# Antibody contacts on a helix-turn-helix protein

The target was a helix-turn-helix protein from Actinomycetota, possibly one domain of a larger chain. Its site consisted of helical surfaces and adjoining loops.

Target: MDSSSSVSIGLRIASMRGFRRLTQEQLGGMVGVTKQTVSGWEHGKRTPDSDMLAKICRALDCSADYIIGLSDTPNGHFAGRA

Starting antibody Fv: VH: QVQLQESGPGLVKPSETLSLTCTVSGGSISSFTQSWGWIRQPPGKGLEWIGSIIYTGTTNYNPSLKSRVTISVDTSKNQFSLKMNSMTAADTAVYYCARIALVRVRIGNDLSSQAFFYWGQGTLVTVSS VL: QSALTQPPSVSGAPGQRVAISCTGSSANFGGSIIVHWYQQLPRTAPKLLIYGNNQRPSGVPDRFSGSQSGTSASLVITGLQPEDEADYFCQSFDSRGGADVFGTGTKVTVL

Folding the sequences together gives this model.
């Protein structure tokens, strides 16, 4: 995970949350945090740890690769080998 | 800049499957801030959202159409596609593809909505019986 | 029947002001609707005109403006011009129905 990309992780959470039609409060409720915590992630002020990332990905029904920015490469898990 | 172009047959027989493709040019389909959608408009009537997809393959569908619609994406071709089964005369419409972007309303940065920022020219699909 | 209701038509003379309402219910749209507006010229694709209730994309003249109150929204055209003769659709997310919905549409006629 590229930690220098905390703003990118936040934008990806916000984008998928929007696609799923969820409010910050609703996402927070699904993963056991406050609306303010979700806002902190989405603005890049905080980064979820790996356990929380798993909860977020389950709640949003998306891959961790999408949230941490690895899904922009061809699927196949770093498919530069193809 | 970004352009969208629908392609596919203009005539479909009743009970058969519609298959349309949208080719995106002037930009990449692989954008985490964008999604891609299909909308239709029966002649002389209003607009109906069919469904949306993001580049990873995740979809949202209009519940009224979900049982017979499949939207897919091919990032290597910069394209996304629509399949709609069991076509009837009621499905005769102009079909549009569109680029969708998240719009944030600054009320505590909590509210967001999706808008259809760029549309293809549309393709008429007639279901003849 | 769309969950977003618009008047079927409005008309005005060149230079006049016209307004188009877009009405939803709290059951479908909650207490604060987010509405986007589209202009559809004859035999063309819709074009985004207003997004996020009141924001104009690049290239849309400032004589087009939008507002929202509760589950209702309004599109206002001032200085009406012949090229404004088109169909206008509002759009929002219907959370009860689980779908993006377009309004019933309004034909603007320039007299």
């Amino acid at each position: 995970m590229d930690s220098s990309s905390s703003v990118s992780i936040g934008l990806r959470i916000a984008s998928m949350r929007g696609f799923r039609r969820l409010t910050q409060e609703q996402l927070g409720g699904m993963v056991g945090v406050t609306k303010q915590t979700v806002s902190g992630w989405e603005h890049g002020k905080r980064t979820p740890d790996s356990d929380m990332l798993a909860k977020i990905c389950r709640a949003l029904d998306c891959s961790a690769d999408y949230i941490i920015g690895l899904s922009d490469t061809p699927n196949g898990h770093f498919a530069g080998r193809a | 800049q970004v352009q969208l172009q629908e392609s596919g047959p203009g005539l479909v027989k009743p009970s058969e499957t519609l298959s349309l493709t949208c080719t995106v040019s002037g930009g990449s389909i692989s954008s985490f801030t964008q999604s891609w959608g299909w909308i239709r408009q029966p002649p002389g009537k209003g607009l109906e959202w069919i469904g949306s997809i993001i580049y990873t393959g995740t979809t949202n569908y209009n519940p009224s159409l979900k049982s017979r619609v499949t939207i897919s994406v091919d990032t290597s071709k910069n394209q996304f596609s629509l399949k709609m089964n069991s076509m009837t005369a009621a499905d005769t419409a102009v079909y549009y593809c569109a680029r969708i972007a998240l719009v944030r309303v600054r009320i505590g940065n909590d509210l967001s909505s999706q808008a259809f920022f760029y549309w293809g020219q549309g393709t008429l699909v007639t279901v003849s019986s | 029947q769309s969950a977003l209701t618009q008047p079927p038509s409005v008309s005005g003379a060149p230079g006049q002001r016209v307004a188009i309402s877009c009405t939803g219910s709290s059951a479908n749209f909650g207490g604060s609707i987010i509405v986007h507006w589209y202009q559809q010229l004859p035999r063309t694709a819709p074009k985004l005109l207003i997004y996020g209730n009141n924001q104009r994309p690049s290239g849309v003249p400032d004589r087009f403006s939008g507002s929202q109150s509760g589950t209702s929204a309004s599109l206002v055209i001032t200085g009406l011009q012949p090229e404004d003769e088109a169909d206008y659709f509002c759009q929002s997310f219907d959370s009860r129905g689980g779908a993006d919905v377009f309004g019933t549409g309004t034909k603007v006629t320039v007299l």

All structures and binding outcomes here were predicted by computation, and none was measured. Antibody residues are marked HC (heavy chain) or LC (light chain), and unmarked residues are the target's. Numbering is sequential along each chain. Each mutant was made from, and compared with, the best design so far, called the parent sequence.

## The heavy-chain loops around Tyr66 and Phe19

The first mutant paired HC Tyr55Phe with HC Gln114Gly. The tyrosine had rested against Tyr66 and hydrogen-bonded to Ser71 and Asp72, while the glutamine grazed Gly18, Phe19 and Arg21. It ranked far worse, with no reliable binding mode. Losing the tyrosine hydroxyl may have contributed, as may glycine's flexibility.

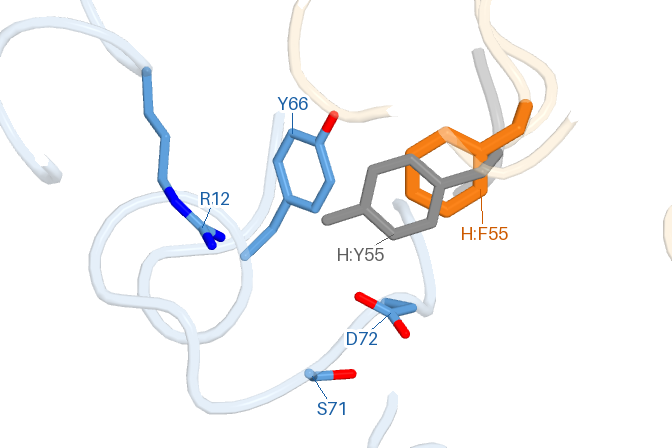
HC Tyr55Phe near Tyr66, Ser71 and Asp72, with the old side chain gray, the new one orange and target residues blue. Each close-up shows one of several predicted models, with close polar atoms joined by dashes; a bond that most other predictions lack is treated as absent in the text.

HC Ile54Met and HC Asp110Thr changed a residue lying against Met16 and Phe19 and another skimming Arg17 and Thr23. The pair ranked far worse and could not be placed confidently. Methionine, though hydrophobic, was perhaps too long or flexible for this patch.

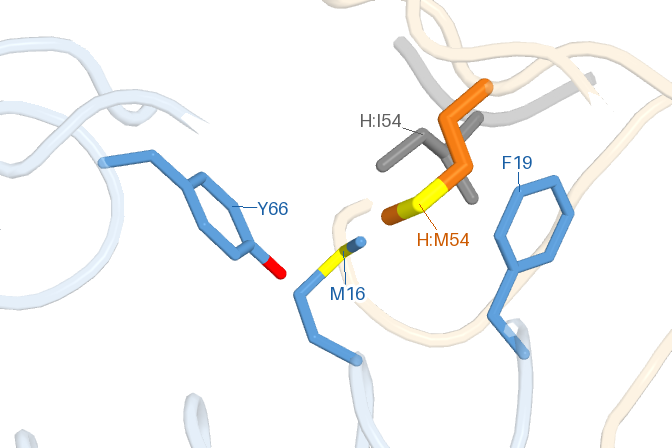
HC Ile54Met beside Met16 and Phe19.

HC Phe32Asp came with HC Asp110Trp, at the edge of the site. The phenylalanine had contacted Leu11, Arg12 and Tyr66, its backbone hydrogen-bonding to Ser15 and Tyr66. The ranking was far worse, and the pose uncertain. Burying a carboxylate beside Leu11 was plausibly costly, despite the nearby arginine.

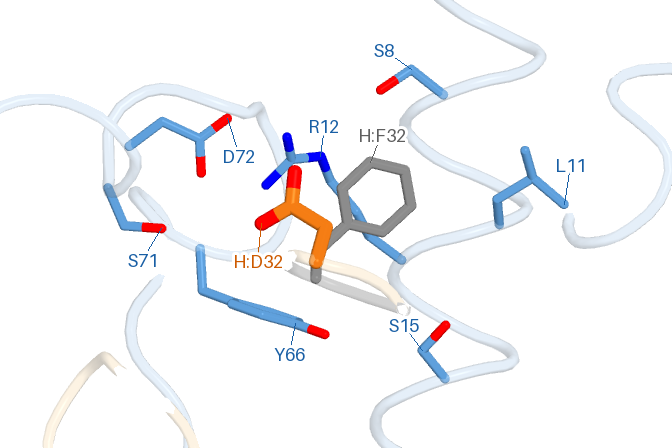
HC Phe32Asp laid onto the earlier pose, near Leu11, Arg12 and Tyr66.

HC Phe32Glu, HC Tyr55His and HC Asp110Ser replaced both rings touching Tyr66, plus the peripheral aspartate. This mutant ranked far worse, without a dependable pose. The more polar side chains probably covered the hydrophobic surface poorly.

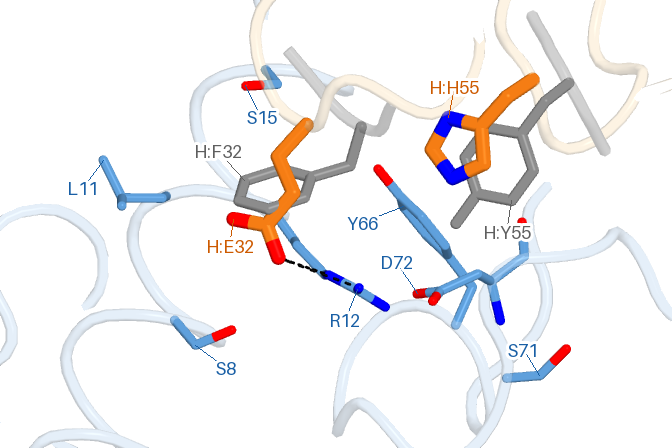
HC Phe32Glu and HC Tyr55His near Arg12, Tyr66 and Asp72.

## From Arg21 across to Tyr66

Next came HC Thr59Leu, HC Asn109Ser and LC Asp100Glu. The threonine had brushed Phe19 and Arg20, the asparagine's backbone had hydrogen-bonded to Gln24, and the aspartate had formed a salt bridge with Arg21. Together they ranked worse. Glutamate kept the bridge, but the antibody shifted: the HC Ser109 backbone bonded to Arg17, and HC Leu59 found no lasting partner. HC Ile54 lost Met16 and HC Tyr55 lost Ser71, which may have outweighed a new bridge from HC Asp110 to Arg17.

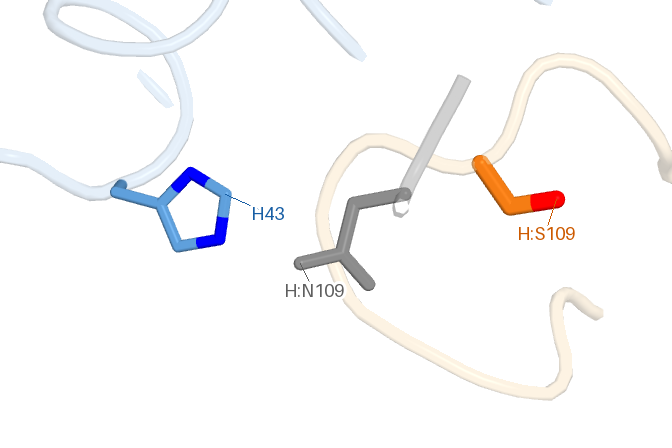
HC Asn109Ser with His43.

HC Thr58Trp and HC Ser112Tyr enlarged a residue resting on Phe19 and one just reaching Gly18. The result ranked far worse, and no clear complex emerged. Large rings may have crowded these surfaces.

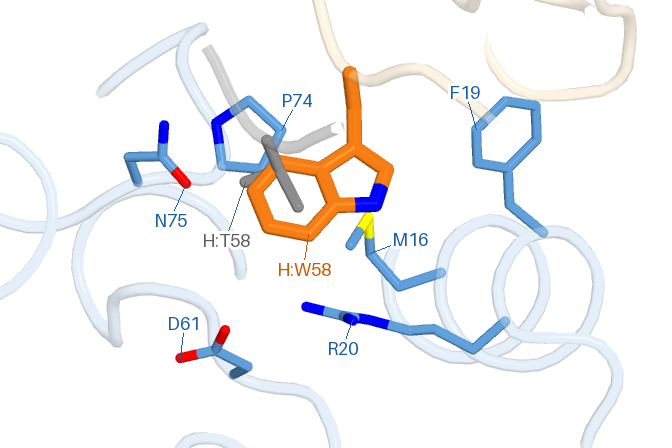
HC Thr58Trp near Met16, Phe19 and Arg20.

HC Tyr55Trp and HC Thr56Pro altered the hydrogen-bond partner of Ser71 and Asp72 and its neighbour, which lightly touched Tyr66 and Ser71. They ranked far worse, leaving the pose unresolved. Tryptophan lacks the hydroxyl and proline restricts the backbone, so either could have disturbed the loop's fit.

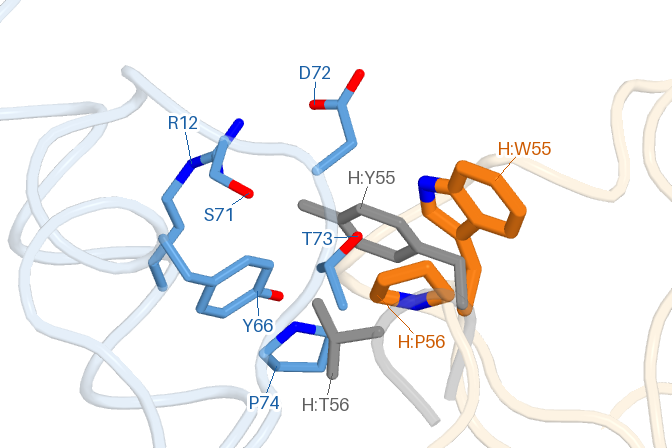
HC Tyr55Trp and HC Thr56Pro near Tyr66, Ser71 and Asp72.

HC Phe32Glu with HC Thr58Tyr changed the ring on Leu11, Arg12 and Tyr66 and the threonine on Phe19. This combination ranked far worse and had no convincing placement. Buried charge and excess bulk were again plausible causes.

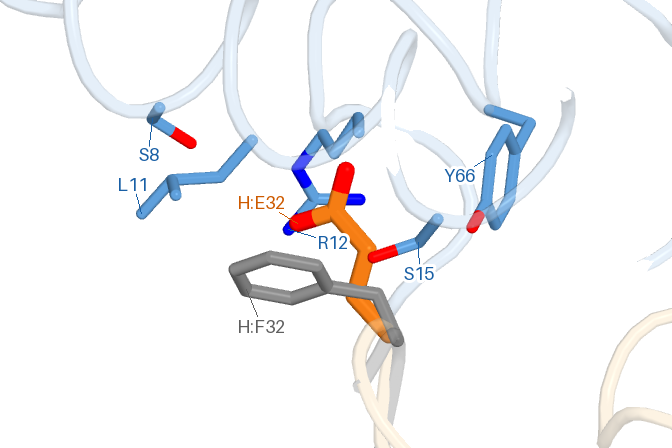
HC Phe32Glu laid onto the earlier pose, near Leu11, Arg12 and Tyr66.

HC Thr56Ile and HC Ser113Asp replaced the threonine grazing Tyr66 and Ser71 and a serine with no persistent contact. The mutant ranked better and became the parent sequence. HC Ile56 settled against Tyr66, whose ring probably suited a nonpolar neighbour. Elsewhere, HC Tyr55 gained a hydrogen bond to Arg12, HC Leu102 met Ser15 and HC Ile107 met Glu42. HC Asp113 made no lasting contact, although it could have helped by shaping its loop.

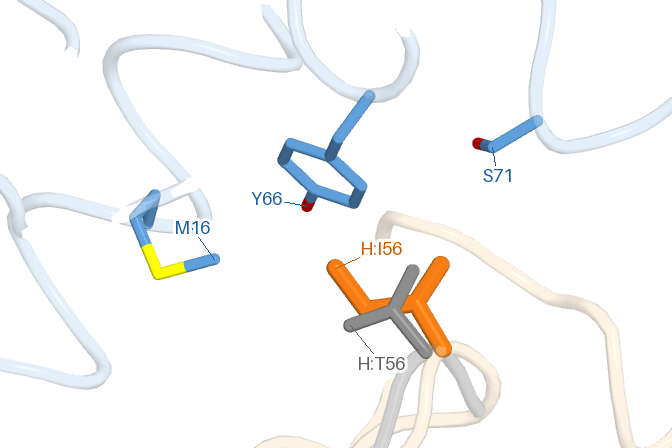
HC Thr56Ile near Met16, Tyr66 and Ser71.

## The surface from Leu11 to Phe19

HC Phe32Leu and HC Ile56Val shrank the side chain on Leu11, Arg12 and Tyr66 and the new isoleucine on Tyr66. They ranked far worse than the parent sequence. In a shifted pose, leucine kept Arg12 and the backbone bond to Ser15, and valine still touched Tyr66. HC Leu102 left Phe19, and HC Tyr55 lost its bonds to Arg12 and Ser71. The wider rearrangement may have mattered more than the missing ring.

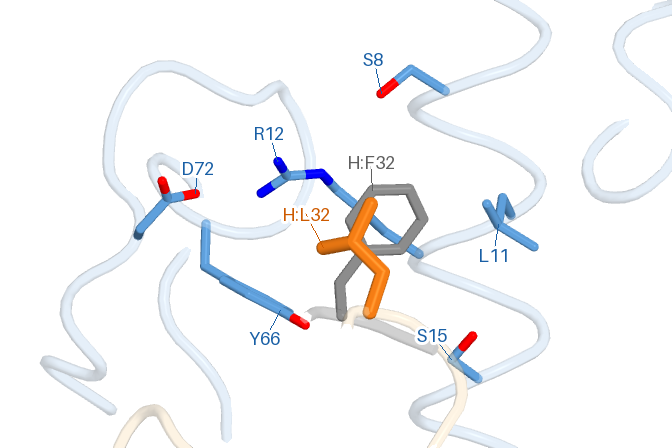
HC Phe32Leu near Leu11, Arg12 and Ser15.

HC Thr59Arg and HC Leu111Ile changed a residue that skimmed Phe19 and one without a steady partner. The design ranked far worse, with no trustworthy pose. Such sparse contacts did not explain the drop.

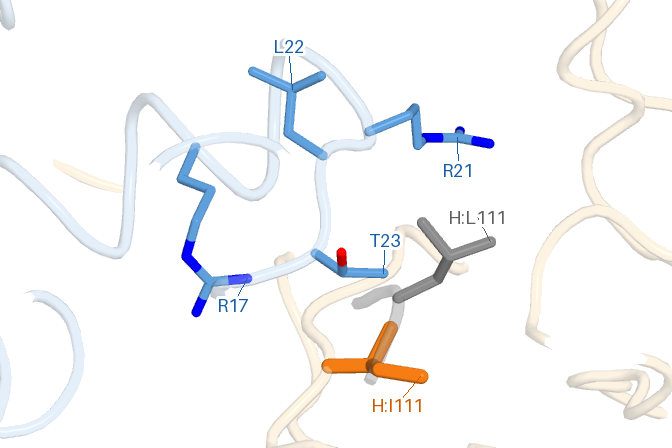
HC Leu111Ile near Arg17, Arg21 and Thr23.

HC Ile54Trp and HC Asn109Glu replaced the isoleucine on Met16 and Phe19 and the asparagine whose backbone bonded to Gln24. A far worse ranking followed, and the antibody's position was uncertain. The indole was possibly too large for the space.

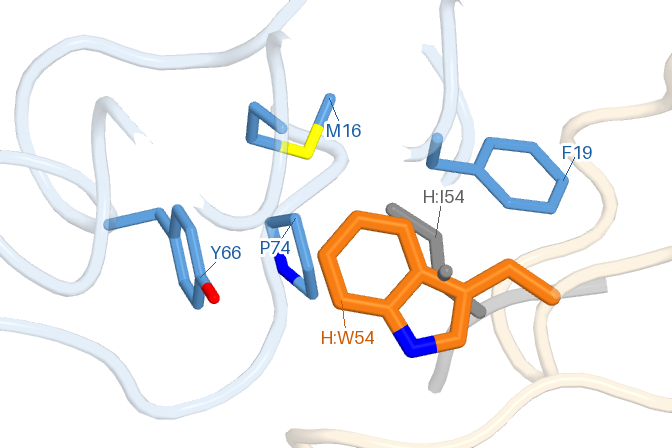
HC Ile54Trp beside Met16 and Phe19.

HC Phe32Gly removed the side chain on Leu11, Arg12 and Tyr66, while HC Ile53Val trimmed one at the fringe of Phe19. This mutant ranked far worse and lacked a settled pose. Glycine probably sacrificed packing and loosened the loop.

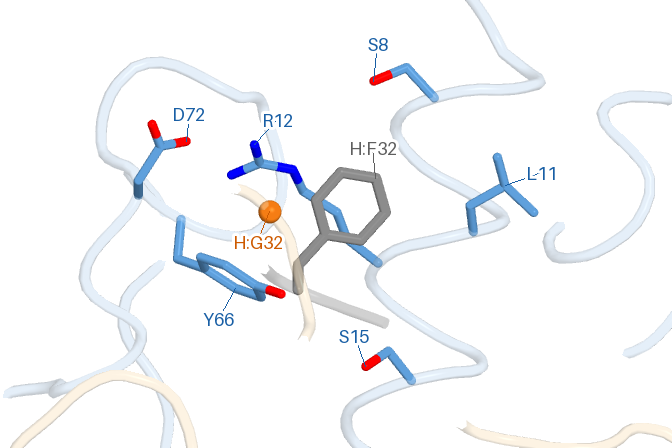
HC Phe32Gly near Leu11, Arg12 and Tyr66.

HC Thr33Asn accompanied HC Tyr55Phe. The threonine had grazed Ser15, and the tyrosine had hydrogen-bonded to Arg12, Ser71 and Asp72. The pair ranked worse. Asparagine bonded to Ser15, while phenylalanine lay against Tyr66, Ser71 and Asp72 without hydrogen bonds. The pose moved and HC Phe32 lost Tyr66. This again suggested an anchoring role for the hydroxyl, though its removal was never tested alone.

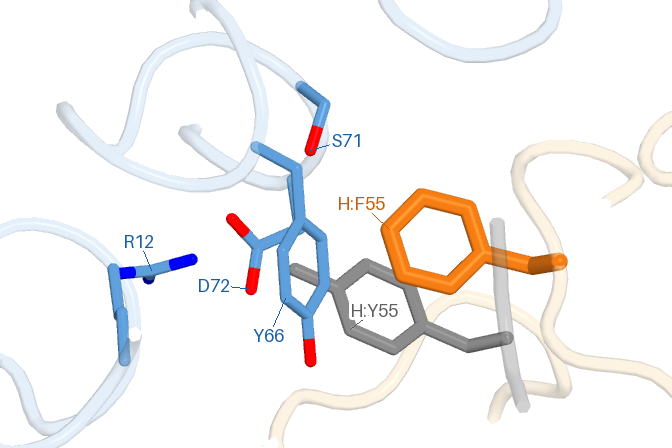
HC Tyr55Phe near Arg12, Ser71 and Asp72.

## CDR-H3 and its neighbours

HC Phe32Val, HC Ile54Leu and HC Asn109Asp changed, respectively, the ring on Leu11, Arg12 and Tyr66, the contact with Met16 and Phe19, and the backbone partner of Gln24. Ranking better, this mutant became the parent sequence. Valine kept Arg12 and the backbone bond to Ser15, leucine kept Met16 and Phe19, and aspartate formed a salt bridge with Lys35. HC Thr33 and HC Val103 now covered Leu11, and HC Leu111 reached Arg21. These gains may have offset losing the ring and the HC Tyr55 bonds to Arg12 and Ser71.

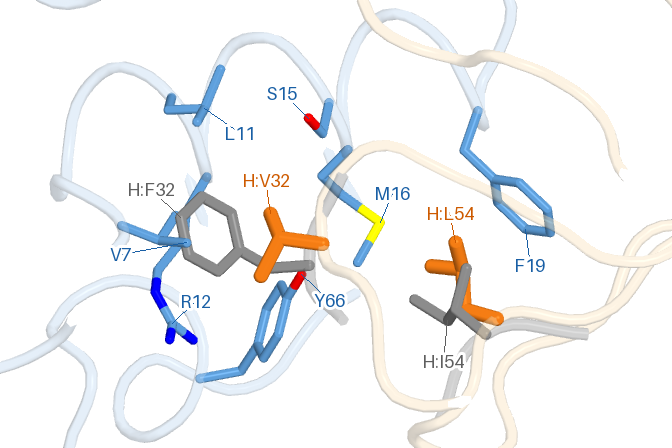
HC Phe32Val and HC Ile54Leu near Arg12, Ser15, Met16 and Phe19.

HC Leu54Val, HC Gly108Trp and HC Asp109Tyr replaced the leucine on Met16 and Phe19, a glycine brushing Arg17, Gln24 and Lys35, and the aspartate paired with Lys35. They ranked far worse. Valine retained its partners, but the pose shifted, with tryptophan against Leu11 and Glu42 and tyrosine against His43. The new packing apparently could not make up for the lost salt bridge and the departure of HC Leu102, HC Val103 and HC Leu111 from Phe19, Leu11 and Arg21.

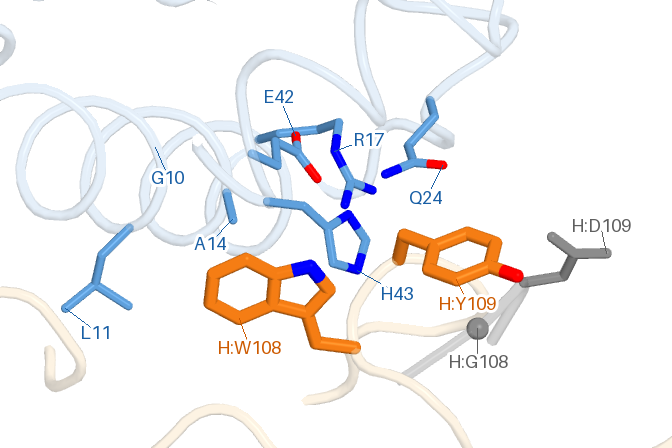
HC Asp109Tyr and HC Gly108Trp near Leu11, Glu42 and His43, with the old binder laid onto the new pose.

HC Gln114Ile was combined with LC Phe93Trp. The glutamine by then hydrogen-bonded to Arg21 and the Gly18 backbone, and the phenylalanine leaned on Arg21. The mutant ranked better, and both substitutions were kept. Isoleucine fitted against Gly18 and Arg21, and tryptophan against Arg21. Arginine offers an aliphatic stem and a flat cationic tip, which plausibly suited a nonpolar neighbour and a larger ring. HC Asp109 also gained a backbone bond with Gln24, while Phe19 lost its contact with HC Thr58 and its hydrogen bond from HC Asn60.

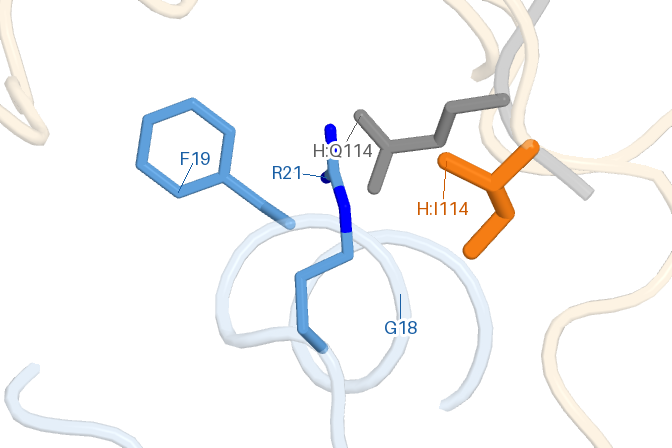
HC Gln114Ile near Gly18, Phe19 and Arg21.

## The whole interface

The best design ranked far better than the start and had a confidently predicted interface. It carried HC Phe32Val, HC Ile54Leu, HC Thr56Ile, HC Asn109Asp, HC Ser113Asp, HC Gln114Ile and LC Phe93Trp.

Final sequence: VH: QVQLQESGPGLVKPSETLSLTCTVSGGSISSVTQSWGWIRQPPGKGLEWIGSILYIGTTNYNPSLKSRVTISVDTSKNQFSLKMNSMTAADTAVYYCARIALVRVRIGDDLSDIAFFYWGQGTLVTVSS VL: QSALTQPPSVSGAPGQRVAISCTGSSANFGGSIIVHWYQQLPRTAPKLLIYGNNQRPSGVPDRFSGSQSGTSASLVITGLQPEDEADYFCQSWDSRGGADVFGTGTKVTVL

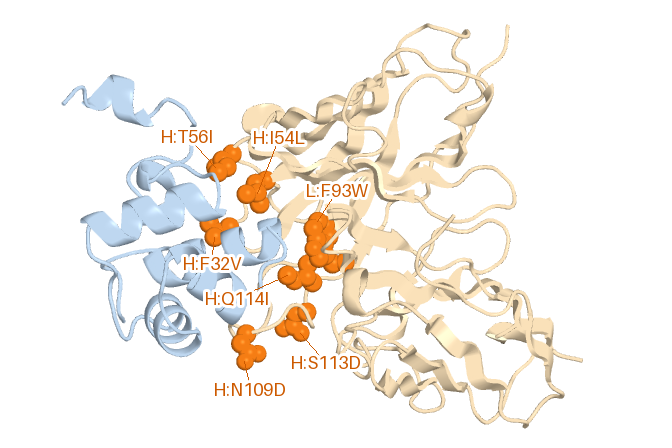
The final complex, with the target pale blue, the binder pale orange and side chains differing from the start as orange spheres.

The predictions favored moderate-sized aliphatic side chains: HC Val32 against Val7 and Arg12, HC Leu54 against Met16 and Phe19, and HC Ile56 against Tyr66, with HC Leu102, HC Val103 and HC Ile107 covering the helix from Leu11 to Phe19. They also favored HC Tyr55 hydrogen-bonded to Asp72, and a short acid at HC 109 facing Lys35. Arg21 was best surrounded by aliphatic HC Ile114, aromatic LC Trp93 and acidic LC Asp100.

They disfavored acids or glycine at HC 32, replacement of HC Tyr55, and large rings at HC 54, 58, 108 and 109. Even conservative swaps appeared in poorly ranked mutants, and because substitutions always came in groups, each single-position preference remained an inference.